Side-chain requirements of a minibinder against PilT

The surface that the binder covers on the twitching motility protein PilT, from Actinomycetes, is formed mainly by two helical stretches, with neighbouring loops and a little of a strand. It mixes aromatic and aliphatic side chains with polar and charged ones. The binder has 65 residues, and the target sequence may represent a single domain.

Target sequence: MSTIVYDAGALVAAEDGEERMWAIHKRVLARGVAPVVPATVLAEVWRGGRRQHRLGQFVQSCEVEGFSAESARAAGVLLSVAPHGVVDASVVECALRRACPCVTGNRSHLVDLAGTHRINIIDI

Starting binder: MSREELALRQFHFLAAEASARRGDDDDEDDEAFKERLYRKLKAFAEDNGLPGNPDEAIREVIEFL

Co-folded model of the target and the binder:
Amino acid sequence: MSTIVYDAGALVAAEDGEERMWAIHKRVLARGVAPVVPATVLAEVWRGGRRQHRLGQFVQSCEVEGFSAESARAAGVLLSVAPHGVVDASVVECALRRACPCVTGNRSHLVDLAGTHRINIIDI
Amino acid sequence: MSREELALRQFHFLAAEASARRGDDDDEDDEAFKERLYRKLKAFAEDNGLPGNPDEAIREVIEFL
């Protein structure tokens, strides 16, 4: 069973208590899979403090993946053809490398970065 | 992943779900919320056979509320 990658919009949706995102996450866990959160995504949404305790618990139910130099170079290549941010590029790189779907609220940015590569997107 | 690892990830997600009501304009007393969370997590741990001491795992979750 392949995993699934969450972008920043997915984490924001989880933090906001959006039921669609929680239903997706619950189903993924029930299939015996830990969703992947790229560390760049975590950095984009995490500010700390008590208000994010819920998000902290949600992230502990996921697997956080570090941002390696190898992934950074691959993400940079994706950015050469699309004027988007490094966080979005790192999400696309992660999903392509793992050959797995991505949960996002920003399909158009990820499709742009993927270029000719196929990426399977679950919209939230 | 192992059954034990899955159960632990589901435990943390349950904690996140229960904490969602604290993200709203809820007037629930902090101690009442912690008691409700404790009971929910304890029931889950007992039903799913969480490894180790479930009371300790729950206290770790609650400690940072």

All structures and binding effects described here come from computation, not from measurement.

One helical stretch of the target presents Trp22, His25, Lys26 and Leu29, and the other His53, Arg54, Gln57, Phe58, Gln60 and Ser61. The binder's first helix meets both, while its C-terminal end meets the second. Each design is made from, and compared with, the best so far, termed the incumbent.

(1) The edit p.Phe64Glu replaces a phenylalanine in the binder's third helix that only grazes target His53. Bearing this substitution, the binder is predicted to bind more strongly, and the design becomes the incumbent. Glu64 rests against His53 and hydrogen-bonds to target Gln57, while the backbone of binder Val61 gains a hydrogen bond to His53. A carboxylate probably suits this polar patch better than a phenyl ring, outweighing a lost contact between binder Glu17 and target Trp22.

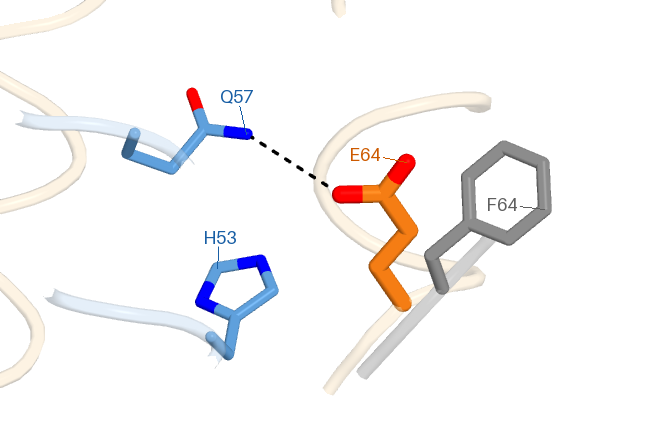
The p.Phe64Glu site, with the old side chain in gray, the new one in orange, and target His53 and Gln57 in blue. Each close-up shows one of several predicted models, with close polar atoms joined by dashes; the text counts only contacts that most of the models share.

(2) In the first helix, p.Leu6Trp alters a leucine lying against target Leu29 and Gly32. The variant is expected to lose much of its affinity, and Leu6 stays. No reliable placement on the target emerges, so new contacts cannot be read. The indole may be too bulky for so close an approach to the target's backbone.

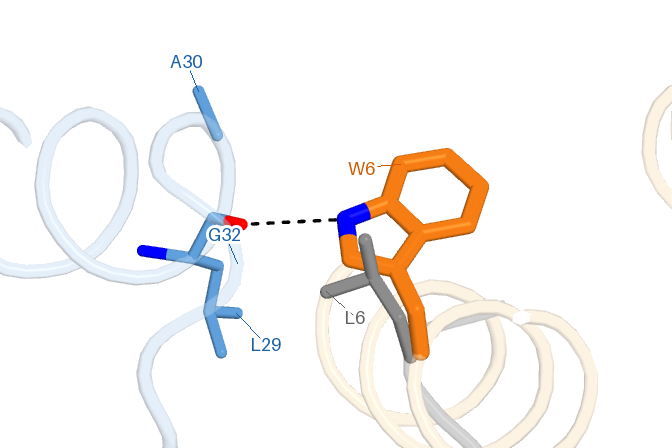
The p.Leu6Trp site, with target Leu29, Ala30 and Gly32.

(3) At the N-terminus, p.Met1Trp replaces a methionine that lies along target loop residues Gly32, Val33 and Ala34. The change seems to hurt predicted binding severely and is not kept. Of those partners, Trp1 retains only Ala34, suggesting that a rigid ring follows the loop less well than a flexible chain. Binder Glu17 regains target Trp22, and binder Glu5 is no longer near the like charge of target Glu63, but these shifts evidently do not compensate.

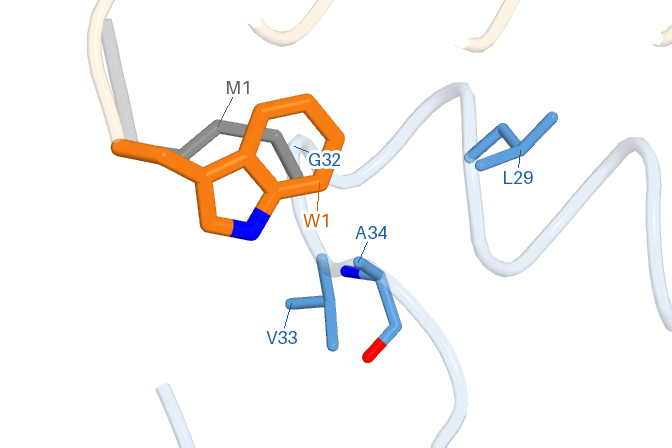
The p.Met1Trp site, with target Leu29, Gly32, Val33 and Ala34.

(4) The edit p.Ala16Lys falls in the first helix, where alanine sits against target Gln57 and Phe58. With this substitution, the binder is modelled to bind far less strongly, and the incumbent stands. The bound arrangement is uncertain, plausibly because a long, charged side chain cannot fit a space suited to a methyl group.

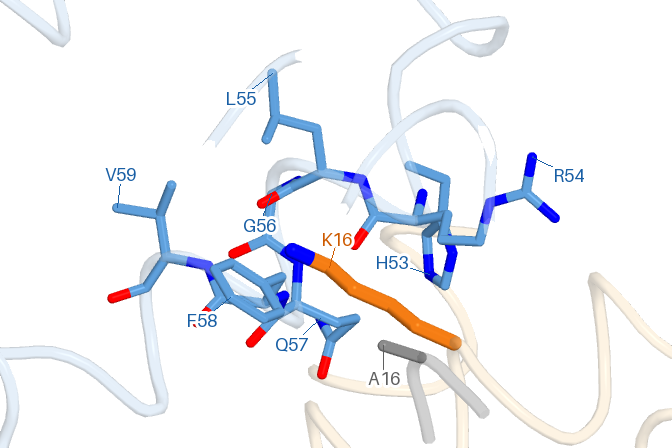
The p.Ala16Lys variant laid onto the incumbent's pose, with target residues His53 to Val59.

(5) This design combines p.Ser19Asn and p.Leu65Arg. Ser19, in the first helix, brushes target His53 and Arg54, whereas the terminal Leu65 leans on His53 and hydrogen-bonds through its backbone to target Arg50. The variant is predicted to lose affinity heavily, and neither edit is retained. It has no well-defined position on the target. A new positive charge near Arg50 could be unfavourable, but the two effects cannot be separated.

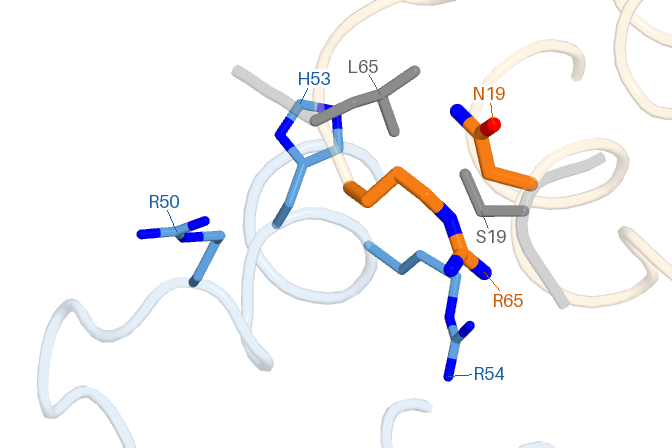
The p.Ser19Asn and p.Leu65Arg sites, with target Arg50, His53 and Arg54.

(6) The edit p.Arg9Glu reverses a charge in the first helix. Arg9 contacts target Ala34 and Ser61, hydrogen-bonds to the backbone of Cys62 and forms a salt bridge with Glu63. The change appears very harmful to computed binding, so Arg9 remains. No dependable complex results. Glutamate would probably repel Glu63, and its side chain cannot donate the hydrogen bond that arginine supplies.

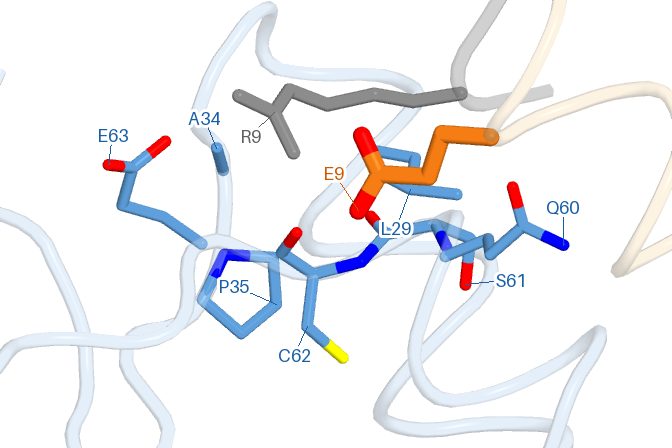
The p.Arg9Glu variant laid onto the incumbent's pose, with target residues including Ala34, Ser61, Cys62 and Glu63.

(7) The single edit p.Leu65Asn changes the terminal leucine, which contacts target His53 and Arg50. Carrying it, the binder is predicted to bind much more weakly, and leucine is kept. The new contacts are unresolved. Because either residue could offer Arg50 a backbone hydrogen bond, the likelier cost is the loss of nonpolar surface against His53.

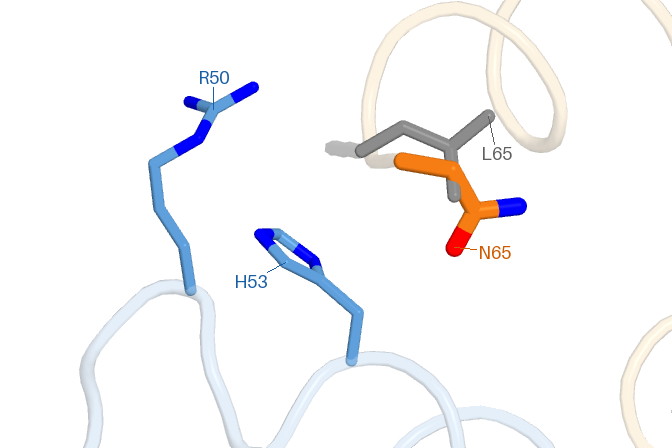
The p.Leu65Asn site, with target Arg50 and His53.

(8) In the third helix, p.Val61Ser replaces a valine that touches target Gln57 and makes a backbone hydrogen bond to target His53. The variant is expected to suffer a large loss of affinity and is set aside. Its placement is unreliable. Serine, being smaller and polar, may give less support both to the Gln57 contact and to the binder's own fold.

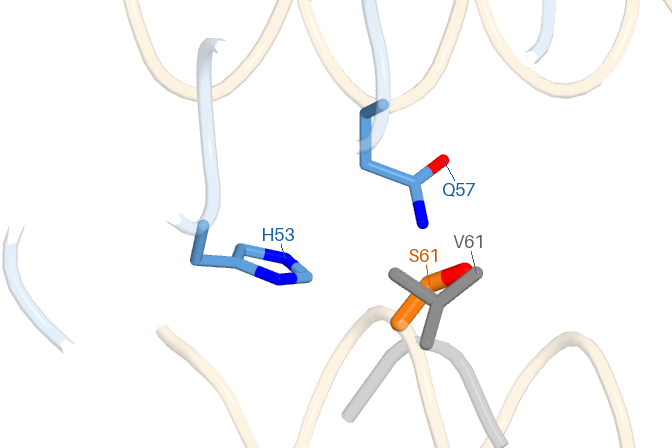
The p.Val61Ser site, with target His53 and Gln57.

(9) The edit p.Gln10Ala shortens a first-helix side chain resting on target Leu29. The change seems to damage modelled binding greatly, and Gln10 stays. No trustworthy bound structure is obtained. Reduced cover of Leu29 is a possible cause, although that contact alone hardly explains so large an effect.

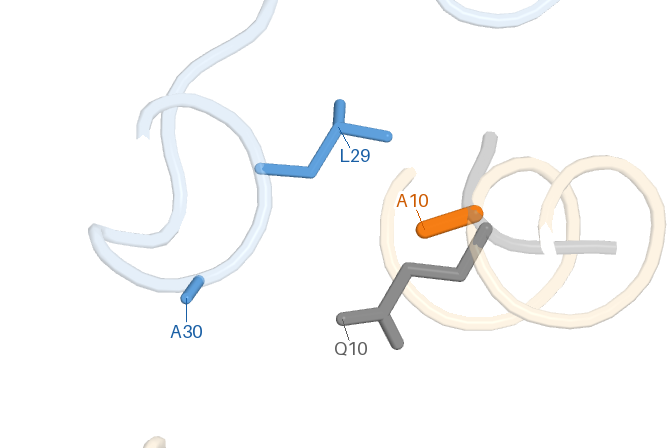
The p.Gln10Ala site, with target Leu29 and Ala30.

(10) The edits p.His12Leu and p.Phe13Val alter neighbours in the first helix. His12 hydrogen-bonds to target Gln57 and touches Gln60 and Ser61, while Phe13 nestles among target Trp22, His25, Lys26, Leu29 and Phe58. Bearing both substitutions, the binder is computed to bind far less strongly, and the incumbent holds. The geometry of the complex is unsettled. Leucine cannot make the side-chain hydrogen bond and valine fills less space than phenylalanine, so either or both may be responsible.

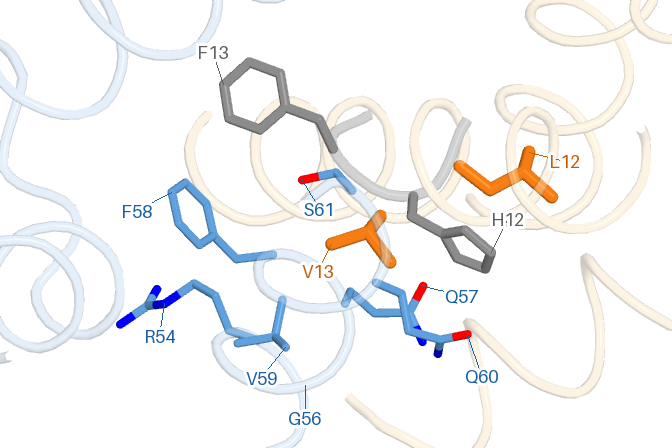
The variant with p.His12Leu and p.Phe13Val laid onto the incumbent's pose, with target residues including Gln57, Phe58, Gln60 and Ser61.

(11) The edit p.Ala16Glu puts an acid in place of the alanine facing target Gln57 and Phe58. The variant is predicted to lose affinity sharply and is dropped. It too lacks a credible bound position. Since lysine and glutamate fare alike, the likely obstacle is size or burial of a charge of either sign.

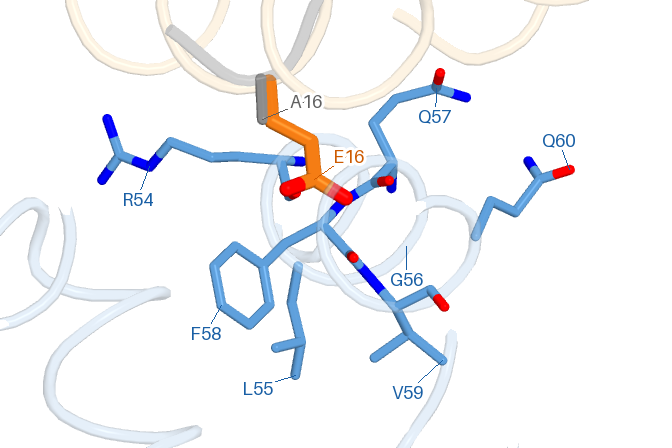
The p.Ala16Glu variant laid onto the incumbent's pose, with target residues Arg54 to Gln60.

(12) Further along the first helix, p.Ala20Arg accompanies p.Arg21Glu. Ala20 touches target Trp22 and Arg54, whereas Arg21 has no persistent partner on the target. The pair seems to help predicted binding, and both edits pass into the new incumbent. Arg20 keeps alanine's contacts and reaches target Gly17, hydrogen-bonding to its backbone, while Glu21 remains unengaged. Binder Gln10 parts from target Leu29, and binder Phe13 from target Phe58. The new hydrogen bond is a plausible source of the gain, but neither edit is tested alone.

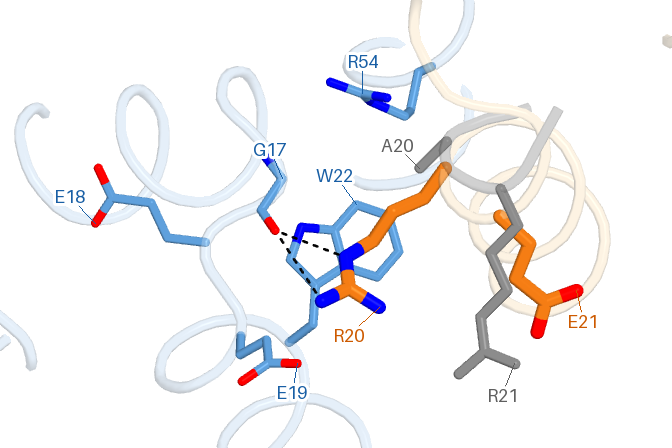
The p.Ala20Arg and p.Arg21Glu sites, with target residues including Gly17, Trp22 and Arg54.

(13) The edit p.Ser19Met replaces a first-helix serine that now contacts only target Arg54. With methionine there, the binder is predicted to bind more strongly, and this design becomes the incumbent. Met19 lies against target His53, Arg54 and Gln57. Its long, flexible side chain probably covers the nonpolar portions of these polar residues more fully than serine can.

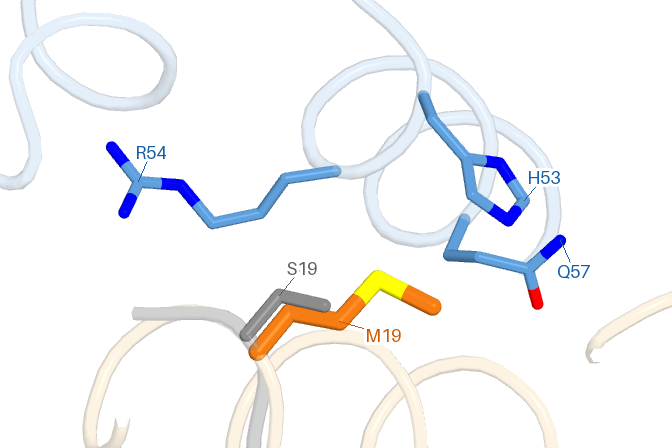
The p.Ser19Met site, with target His53, Arg54 and Gln57.

(14) The edit p.Met19Ala exchanges that methionine, set against target His53, Arg54 and Gln57, for alanine. The variant is expected to lose a great deal of affinity, so Met19 is retained. Ala19 reaches only Arg54, and binder Glu17 loses a contact with target Trp22 that is present in the incumbent. This supports the inference that methionine's reach matters here.

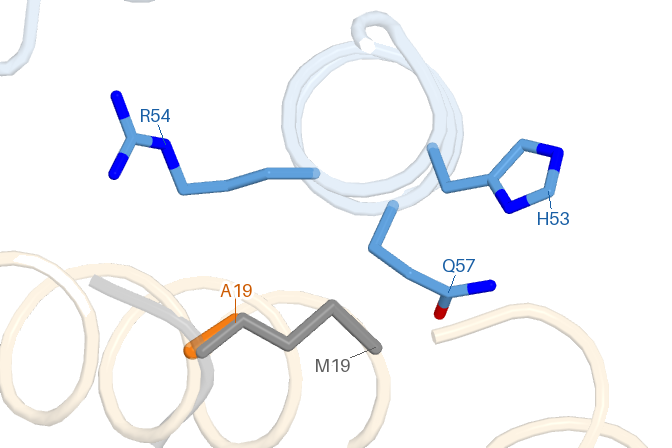
The p.Met19Ala site, with target His53, Arg54 and Gln57.

(15) This design joins p.Ala16Arg to p.Leu65Ile. Ala16 now touches target Trp22 as well as Gln57 and Phe58, and Leu65 still meets target His53 and Arg50. Together the changes appear to hurt computed binding badly, and both are discarded. No convincing complex is found. Crowding at position 16 would agree with the lysine and glutamate results, although isoleucine may also contribute.

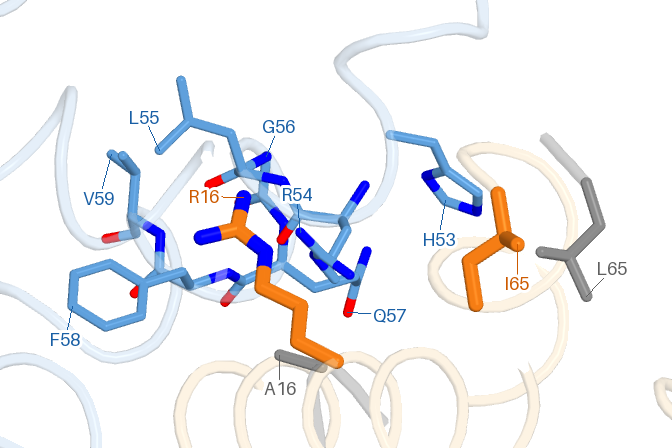
The variant with p.Ala16Arg and p.Leu65Ile laid onto the incumbent's pose, with target residues His53 to Val59.

(16) The edits p.Leu6Val and p.Phe13Gln both lie in the first helix, where Leu6 meets target Gly32 and Phe13 meets target Trp22, His25, Lys26 and Leu29. Bearing them, the binder is modelled to bind much less strongly, and the incumbent remains. Val6 scarcely reaches Gly32, Gln13 keeps only His25 and Leu29, and binder Glu17 loses a salt bridge to target Lys26. Looser nonpolar packing is the likely cause, though the share of each edit is unknown.

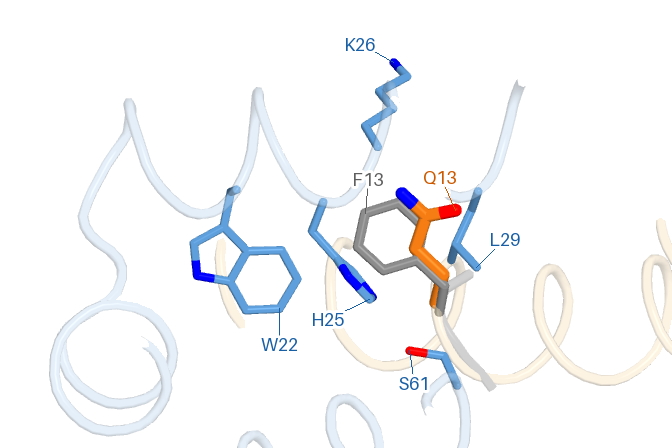
The p.Phe13Gln site, with target Trp22, His25, Lys26, Leu29 and Ser61.

(17) The edit p.Asn53Asp affects a binder loop residue that makes no lasting contact with the target. The variant is predicted to keep about the affinity of the incumbent, which stays in place. Asp53 likewise finds no regular partner on the target, which probably explains why the added charge matters little.

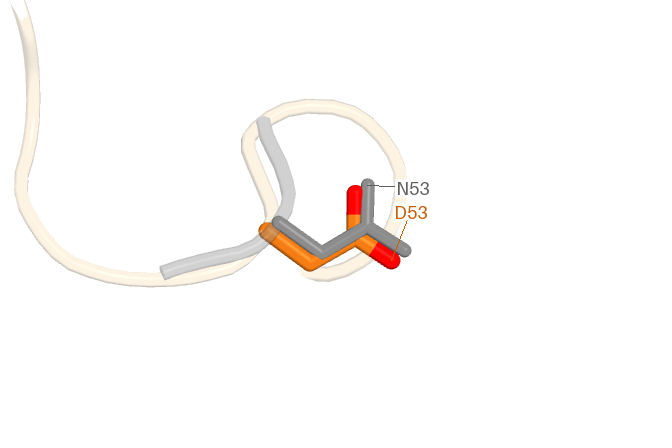
The p.Asn53Asp site, with no target residue near enough to be drawn.

The best design overall is design 13, which carries p.Ser19Met, p.Ala20Arg, p.Arg21Glu and p.Phe64Glu. It ranks far above the starting binder in predicted binding, and its interface is modelled with confidence.

Final binder: MSREELALRQFHFLAAEAMRERGDDDDEDDEAFKERLYRKLKAFAEDNGLPGNPDEAIREVIEEL

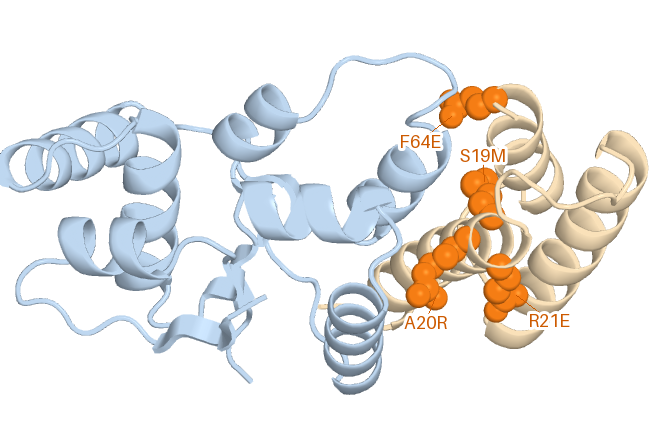
The whole final complex, with the target in pale blue, the binder in pale orange and the side chains that differ from the start as orange spheres.

Against this surface, the predictions favor a binder whose first helix carries most of the interface. They favor arginine at position 9, beside target Glu63 and hydrogen-bonded to the Cys62 backbone, although its salt bridge is absent from the final model. Position 16 appears to need a small side chain against target Trp22, Gln57 and Phe58, and position 19 a long, nonpolar one spanning target His53, Arg54 and Gln57. Evidence from paired edits, which is less direct, supports a hydrogen-bonding histidine at 12, an aromatic ring at 13, and arginine at 20, reaching target Gly17, together with glutamate at 21.

At the binder's C-terminal end, the predictions favor nonpolar Val61 and Leu65 around a glutamate at 64, which in the final model hydrogen-bonds to target His53 and, through its backbone, to target Arg50. They disfavor tryptophan at 1 or 6, an acid at 9, alanine at 10 or 19, long charged side chains at 16, and small polar residues at 61 or 65.